Engineer: The target is a VRR-NUC domain-containing protein from Eubacteriales, and the site of interest lies on its helices.

Target sequence: MLTIKESQEQAWLFQWAGYYEQRFPELRLLFHVPNGGRREKREAASLKRQGVKAGVPDLVLPSPHGGYCGLYIELKAGKNKTSKEQDEWIELLKEQGYFVTVCYGWREAADTIENYLMQPRTTILKNIS

Starting two-helix minibinder: MFELTKEEINQILFILTILKEYLQAAKDGNEKRAESFYKDLIGFSEKFAKKYKERYKKYLEEQ

Predicted starting complex, target first:
Amino acid sequence: MLTIKESQEQAWLFQWAGYYEQRFPELRLLFHVPNGGRREKREAASLKRQGVKAGVPDLVLPSPHGGYCGLYIELKAGKNKTSKEQDEWIELLKEQGYFVTVCYGWREAADTIENYLMQPRTTILKNIS
Amino acid sequence: MFELTKEEINQILFILTILKEYLQAAKDGNEKRAESFYKDLIGFSEKFAKKYKERYKKYLEEQ
Repeated sequence: MLTIKESQEQAWLFQWAGYYEQRFPELRLLFHVPNGGRREKREAASLKRQGVKAGVPDLVLPSPHGGYCGLYIELKAGKNKTSKEQDEWIELLKEQGYFVTVCYGWREAADTIENYLMQPRTTILKNIS
Repeated sequence: MFELTKEEINQILFILTILKEYLQAAKDGNEKRAESFYKDLIGFSEKFAKKYKERYKKYLEEQ
């Protein structure tokens, strides 16, 4: 039986995003926050000093829709639970006006992103200078 | 013998996840959702088939 890892779900999501970029140009802004994986202790300490923070959601879409400032997704494989750090980040980001959710598998994340992008753009001031 | 690569096997698995969602939507009677998955299934399958055929043609040219 094949076990599908979170990194594989993540890669498949971005295949979907690339395929749909022509329909939803905003998908070119979707990016992965690489806050997991194995690292040596010296590298981890250096990255922490440079501002890497535990618990930040995996995926960011900085395109404002539906009255929100943007979208954050914590992507999970299987039935893994969020950590206390992840839960704290989720609540802090919601307070700032982001749409934030936990998605299980690439398909649920893709559906979430599509539904989000089908909402009207949030009216905000643009930096056009 | 001309065999599937690891990358091709992974892409087949991706396509199978889409098929699973199509079959579930069809079972649930959700025609709009089923049609959406069917379009994805066809699109990714056609892309896979095109790449696979190109690799097989190159293999034959090297025989």

Analyst: All structures and binding effects here are computed estimates that experiments would have to confirm. The starting binder has no reliable placement on the target, so its residues have no assignable contacts.

Engineer: Take F14M and E21Q in binder helix 1, with S36K in helix 2. True or false: they strengthen predicted binding.

Analyst: False; predicted binding gets weaker. The candidate is more positively charged, but has no dependable pose to explain the loss.

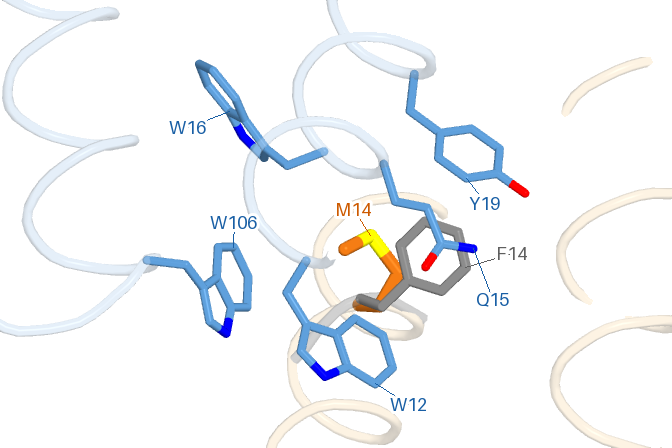
F14M, with the old side chain gray, the new one orange, and target Trp12, Gln15, Trp16, Tyr19 and Trp106 blue. Here and below, any dashes link polar atoms that lie close in one sampled model; some don't hold up in repeat predictions, and the text doesn't count them.

Engineer: Would a candidate with T17E, I18Y and E21S, all in helix 1, be predicted to bind less well than the working design?

Analyst: Yes, less well, by prediction. An acid moves one helical turn and a ring is added, but what they face is uncertain.

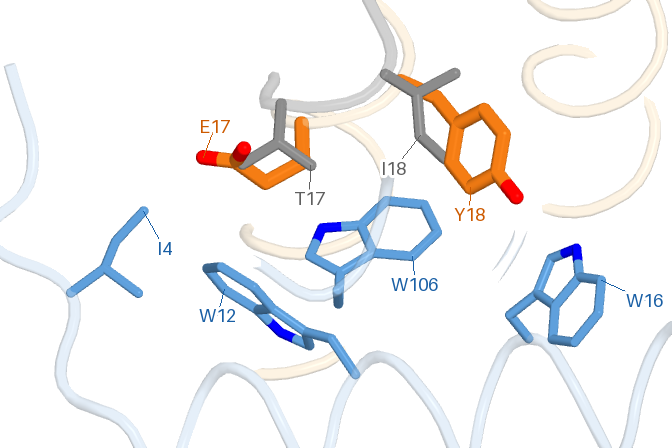
T17E and I18Y, with target Ile4, Trp12, Trp16 and Trp106.

Engineer: Are Q11M, F14V and I18L, also in helix 1, a gain or a loss?

Analyst: Seemingly neither; a computed wash. This rearrangement of hydrophobic bulk leaves the placement unresolved.

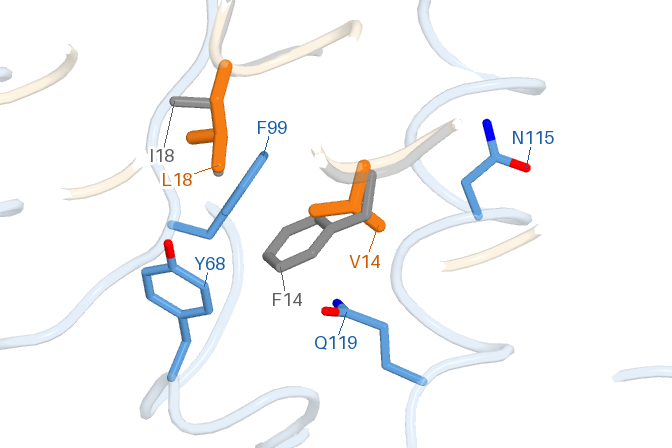
F14V and I18L, with target Tyr68, Phe99, Asn115 and Gln119.

Engineer: True or false: Q11K and T17N, with F44I in helix 2, strengthen modelled binding.

Analyst: False; predicted binding is essentially unchanged. With an extra positive charge and one fewer ring, the binder still lacks a clear pose.

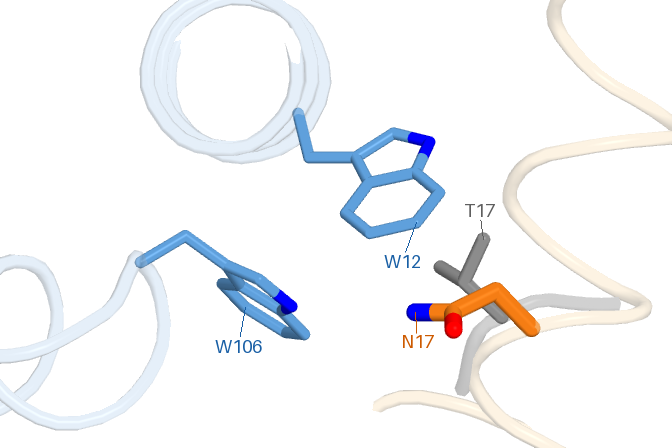
T17N, with target Trp12 and Trp106.

Engineer: Would a candidate with F37L, A49P and Y52R, all in helix 2, be expected to bind less well?

Analyst: No, about as well, as modelled. Proline usually strains a helix, though any cost may be hidden when neither design docks convincingly.

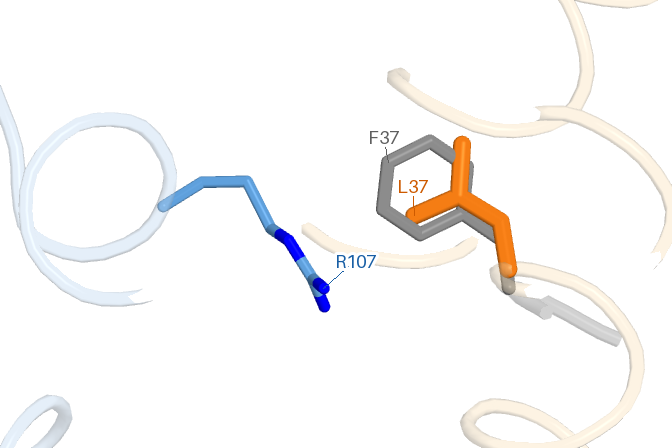
F37L, with target Arg107.

Engineer: L13V and I18L alter helix 1, while F37N and F44D make helix 2 more polar. Gain or loss?

Analyst: A predicted loss. Replacing two rings may remove useful hydrophobic surface, but no trustworthy contacts confirm that.

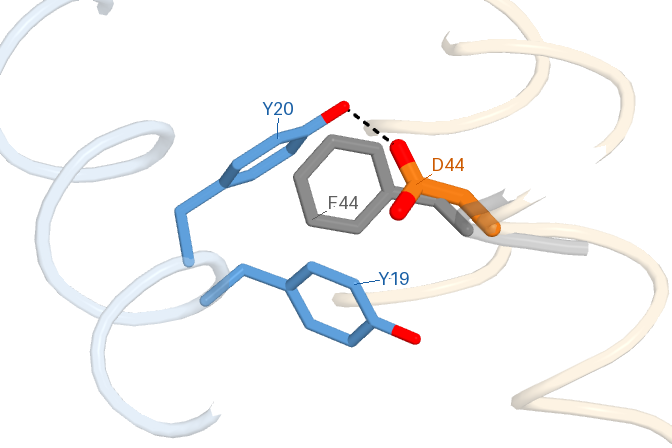
F44D, with target Tyr19 and Tyr20.

Engineer: True or false: N10E and F14D, two new acids on helix 1, strengthen computed binding together with F37Y.

Analyst: False; binding is expected to weaken. Acids are costly to bury, although the pose is too uncertain to blame them.

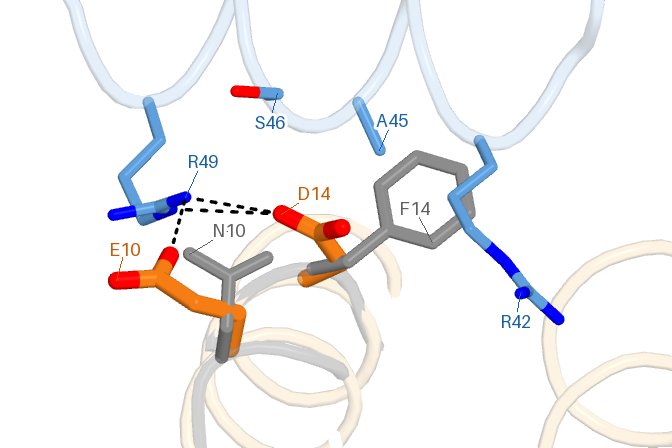
F14D and N10E, with target Arg42, Ala45, Ser46 and Arg49.

Engineer: F14A, I18L, F37T and F44L strip three rings from the two helices. Is that candidate predicted to bind less well?

Analyst: Yes, the prediction is poorer. Smaller side chains may offer less packing surface, but no definite interface emerges.

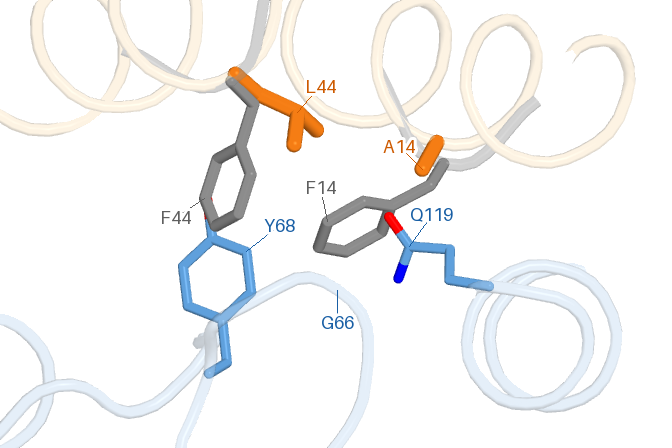
F14A and F44L, with target Gly66, Tyr68 and Gln119.

Engineer: Gain or loss for L13V and F14I, with G43V in helix 2?

Analyst: A computed loss, with no settled pose. All three new side chains branch near the backbone, which may suit these helices poorly.

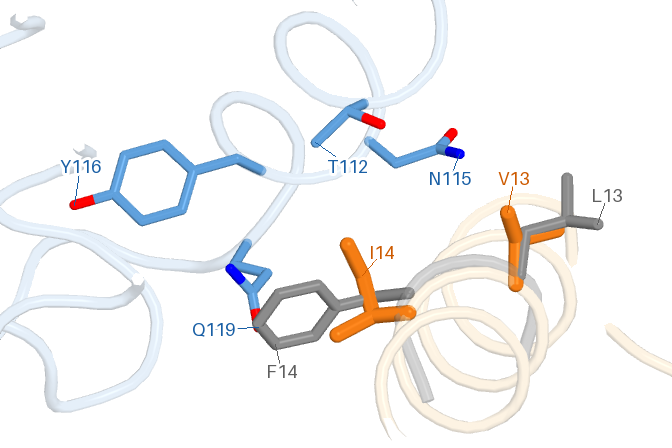
F14I and L13V, with target Thr112, Asn115, Tyr116 and Gln119.

Engineer: True or false: F14K and E21I, with R33D in helix 2, strengthen predicted binding.

Analyst: False; modelled binding weakens. Each mutation changes a charge, and there are no reliable contacts to separate their effects.

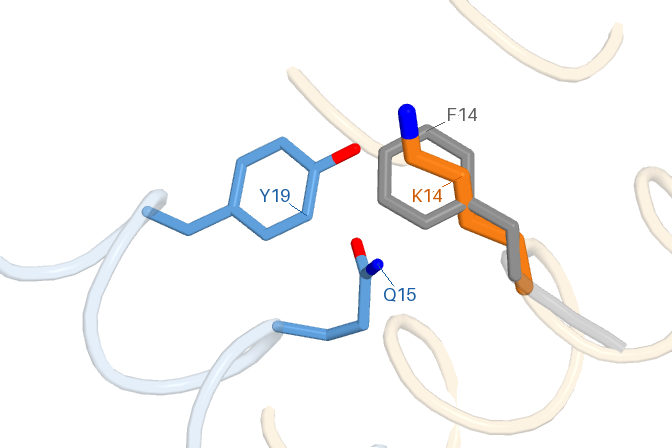
F14K, with target Gln15 and Tyr19.

Engineer: Would a candidate with E21A, plus F37V, F44Y and K47E in helix 2, be expected to bind less well?

Analyst: No, it is predicted to bind about as well, still without a clear placement. The starting sequence remains the working design.

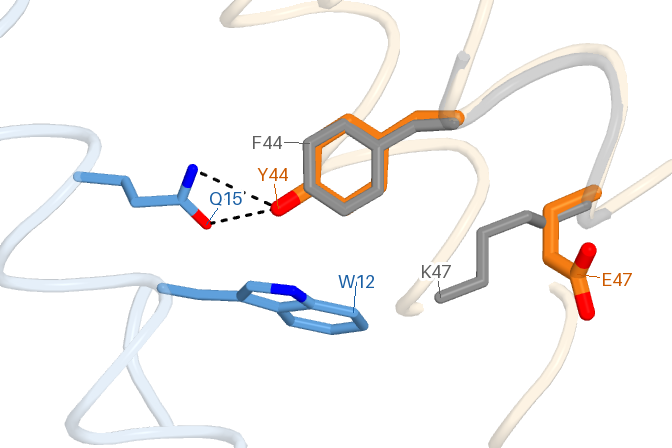
F44Y and K47E, with target Trp12 and Gln15.

Engineer: Are Q11S and F14M in helix 1, with S36K in helix 2, a gain or a loss?

Analyst: A large predicted gain, and this becomes the working design. The binder now has a defined pose. Its Met14 nestles against target Trp12, Gln15, Trp16 and Trp106, its Lys36 forms salt bridges with target Asp111 and Glu114, and its Ser11 grazes target Gln15.

Flexible methionine plausibly fits among the rings while lysine complements the acids. Yet both also appear in the first candidate, a predicted loss, which has E21Q instead of Q11S, so their context evidently matters.

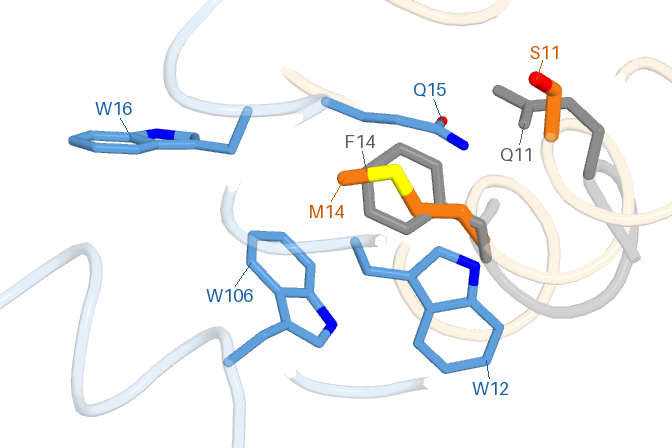
F14M and Q11S, with target Trp12, Gln15, Trp16 and Trp106.

Engineer: Consider T17N, F48Y and K58E. Binder Thr17 rests against target Trp12, while Phe48 and Lys58 in helix 2 make no lasting target contact. True or false: modelled binding strengthens.

Analyst: False; predicted binding gets much weaker, and the pose becomes uncertain. The contacts do not identify a culprit, since mutations outside the interface might also disturb the binder's fold.

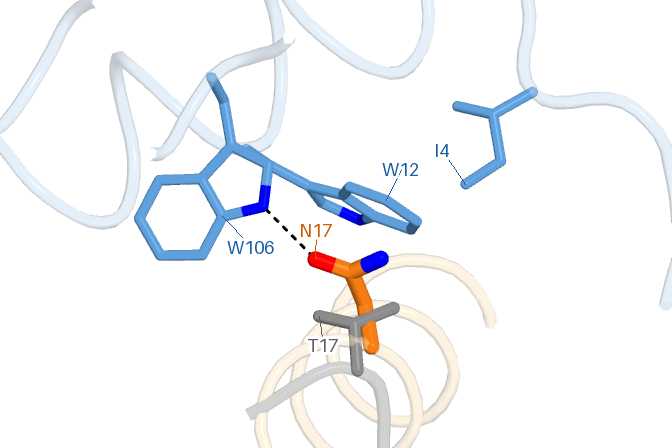
T17N, with target Ile4, Trp12 and Trp106.

Engineer: Is a candidate with S11E, K36L and F44M predicted to bind less well? Binder Ser11 brushes target Gln15, Lys36 pairs with the two target acids, and Phe44 lies against target Trp16 and Tyr19.

Analyst: Yes, far less well by prediction, with no dependable pose. Leucine cannot form the salt bridges and methionine lacks the ring, so both may contribute, as may the new acid.

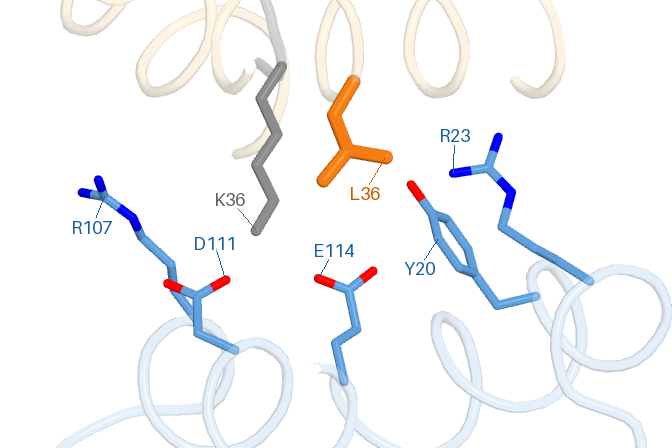
K36L, with target Tyr20, Arg23, Arg107, Asp111 and Glu114.

Engineer: Take L13R, R33P, D40G and F44V. Binder Leu13 touches target Trp12, Arg33 skims target Asp111, and Phe44 meets target Trp16 and Tyr19. Asp40, in helix 2, hydrogen-bonds to target Tyr20 and pairs with target Arg107. Gain or loss?

Analyst: A large computed loss, and the placement is no longer clear. Several contacting side chains go at once, and proline and glycine may also destabilize helix 2.

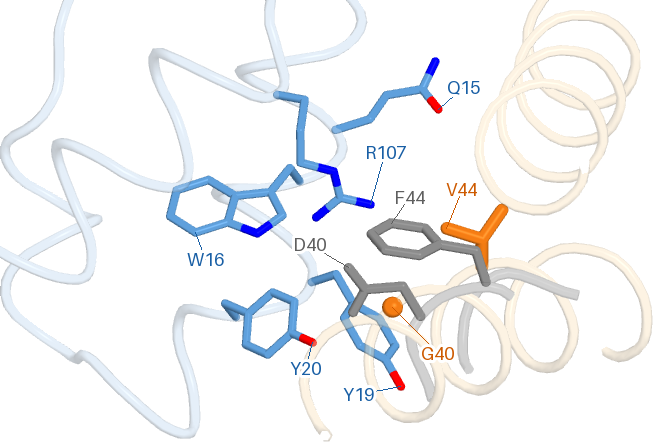
F44V and D40G overlaid on the earlier pose, with target Gln15, Trp16, Tyr19, Tyr20 and Arg107.

Engineer: Consider L13S, K36W and K47M. Binder Leu13 meets target Trp12, Lys36 bridges the target acids, and Lys47 lightly touches target Gly18 and Tyr19. True or false: predicted binding strengthens.

Analyst: False; modelled binding falls sharply, leaving no convincing pose, and the working design stands. Both candidates that replace binder Lys36 fare badly, which suggests its charge matters, though neither isolates it.

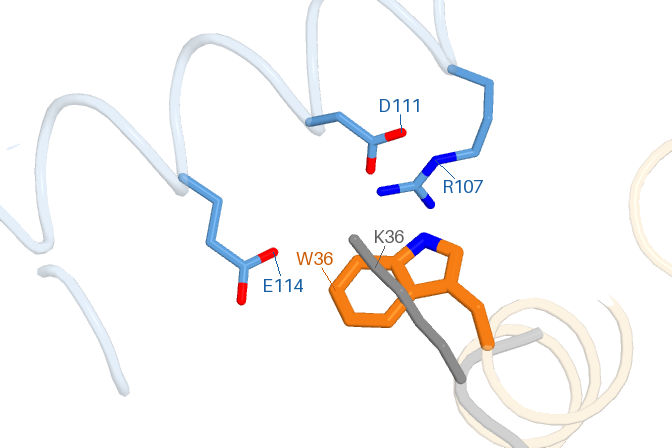
K36W, with target Arg107, Asp111 and Glu114.

Engineer: Would a candidate with M14F, E21Q and F37V be expected to bind less well? Binder Met14 sits among the target tryptophans. Binder Glu21 and Phe37 both lean on target Arg107, with Glu21 forming a salt bridge.

Analyst: No, it is predicted to bind better, and becomes the working design. Binder Phe14 keeps methionine's partners, Gln21 packs against target Arg107 with a hydrogen bond replacing the salt bridge, and Val37 only just reaches that arginine.

Binder Asn10 and Thr17 gain hydrogen bonds to target Trp12 and Trp106, respectively. The helices may be seating better, despite binder Arg33 approaching the similarly charged target Arg107, but no single mutation can take the credit.

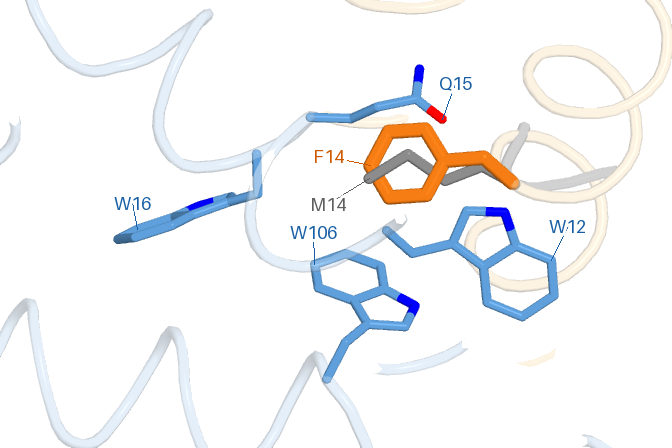
M14F, with target Trp12, Gln15, Trp16 and Trp106.

Engineer: Take F14M, T17N, K20E and L60K. Binder Phe14 occupies the tryptophan cluster, and Thr17 contacts target Trp12 and Trp106. Lys20 in helix 1 and Leu60 in helix 2 have no regular target partner. Gain or loss?

Analyst: A predicted gain, so all four carry forward. Binder Met14 keeps the same partners, and Asn17 preserves both the packing against target Trp12 and the hydrogen bond to target Trp106. Binder Glu20 and Lys60 make no persistent target contact, while Leu13 loses its packing against target Trp12.

These contacts do not explain the improvement. It does show that T17N, earlier part of a large predicted loss, can be accommodated.

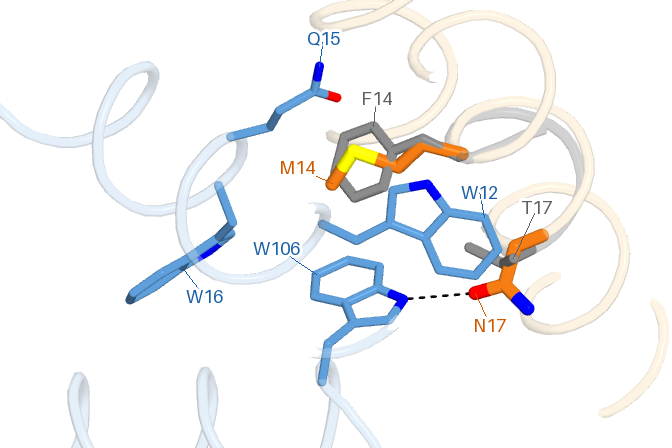
F14M and T17N, with target Trp12, Gln15, Trp16 and Trp106.

Engineer: Which design is best overall?

Analyst: This last candidate, which carries Q11S, F14M, T17N, K20E, E21Q, S36K, F37V and L60K. It is predicted to bind far better than the start, with a confidently modelled interface.

Final sequence: MFELTKEEINSILMILNILEQYLQAAKDGNEKRAEKVYKDLIGFSEKFAKKYKERYKKYKEEQ

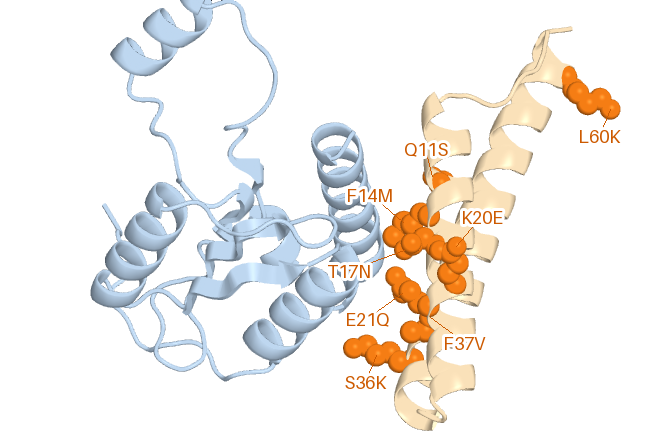
The final complex, with the target pale blue, the binder pale orange, and side chains that differ from the start as orange spheres.

Engineer: What does this target want from a binder?

Analyst: On helix 1, the predictions favor methionine or phenylalanine at position 14, against target Trp12, Trp16 and Trp106, with binder Ile18 also covering Trp106. Neutral hydrogen-bonding groups surround this hydrophobic center: Asn10 for target Gln8 and Trp12, Ser11 for target Gln15, asparagine or threonine at 17 for target Trp106, and Gln21 for target Arg107.

On helix 2, they favor complementary charges: Lys36 for target Asp111 and Glu114, Arg33 for target Asp111, and Asp40 for target Arg107, with a hydrogen bond to target Tyr20. Binder Phe44 covers target Gln15, Trp16 and Tyr19, and binder Lys47 also rests on that tyrosine.

They disfavor combinations that put a charge at binder position 14, make 36 hydrophobic, or remove Asp40 and Phe44 while adding helix breakers. Because the mutations always come in groups, these preferences are inferences about side chains working together.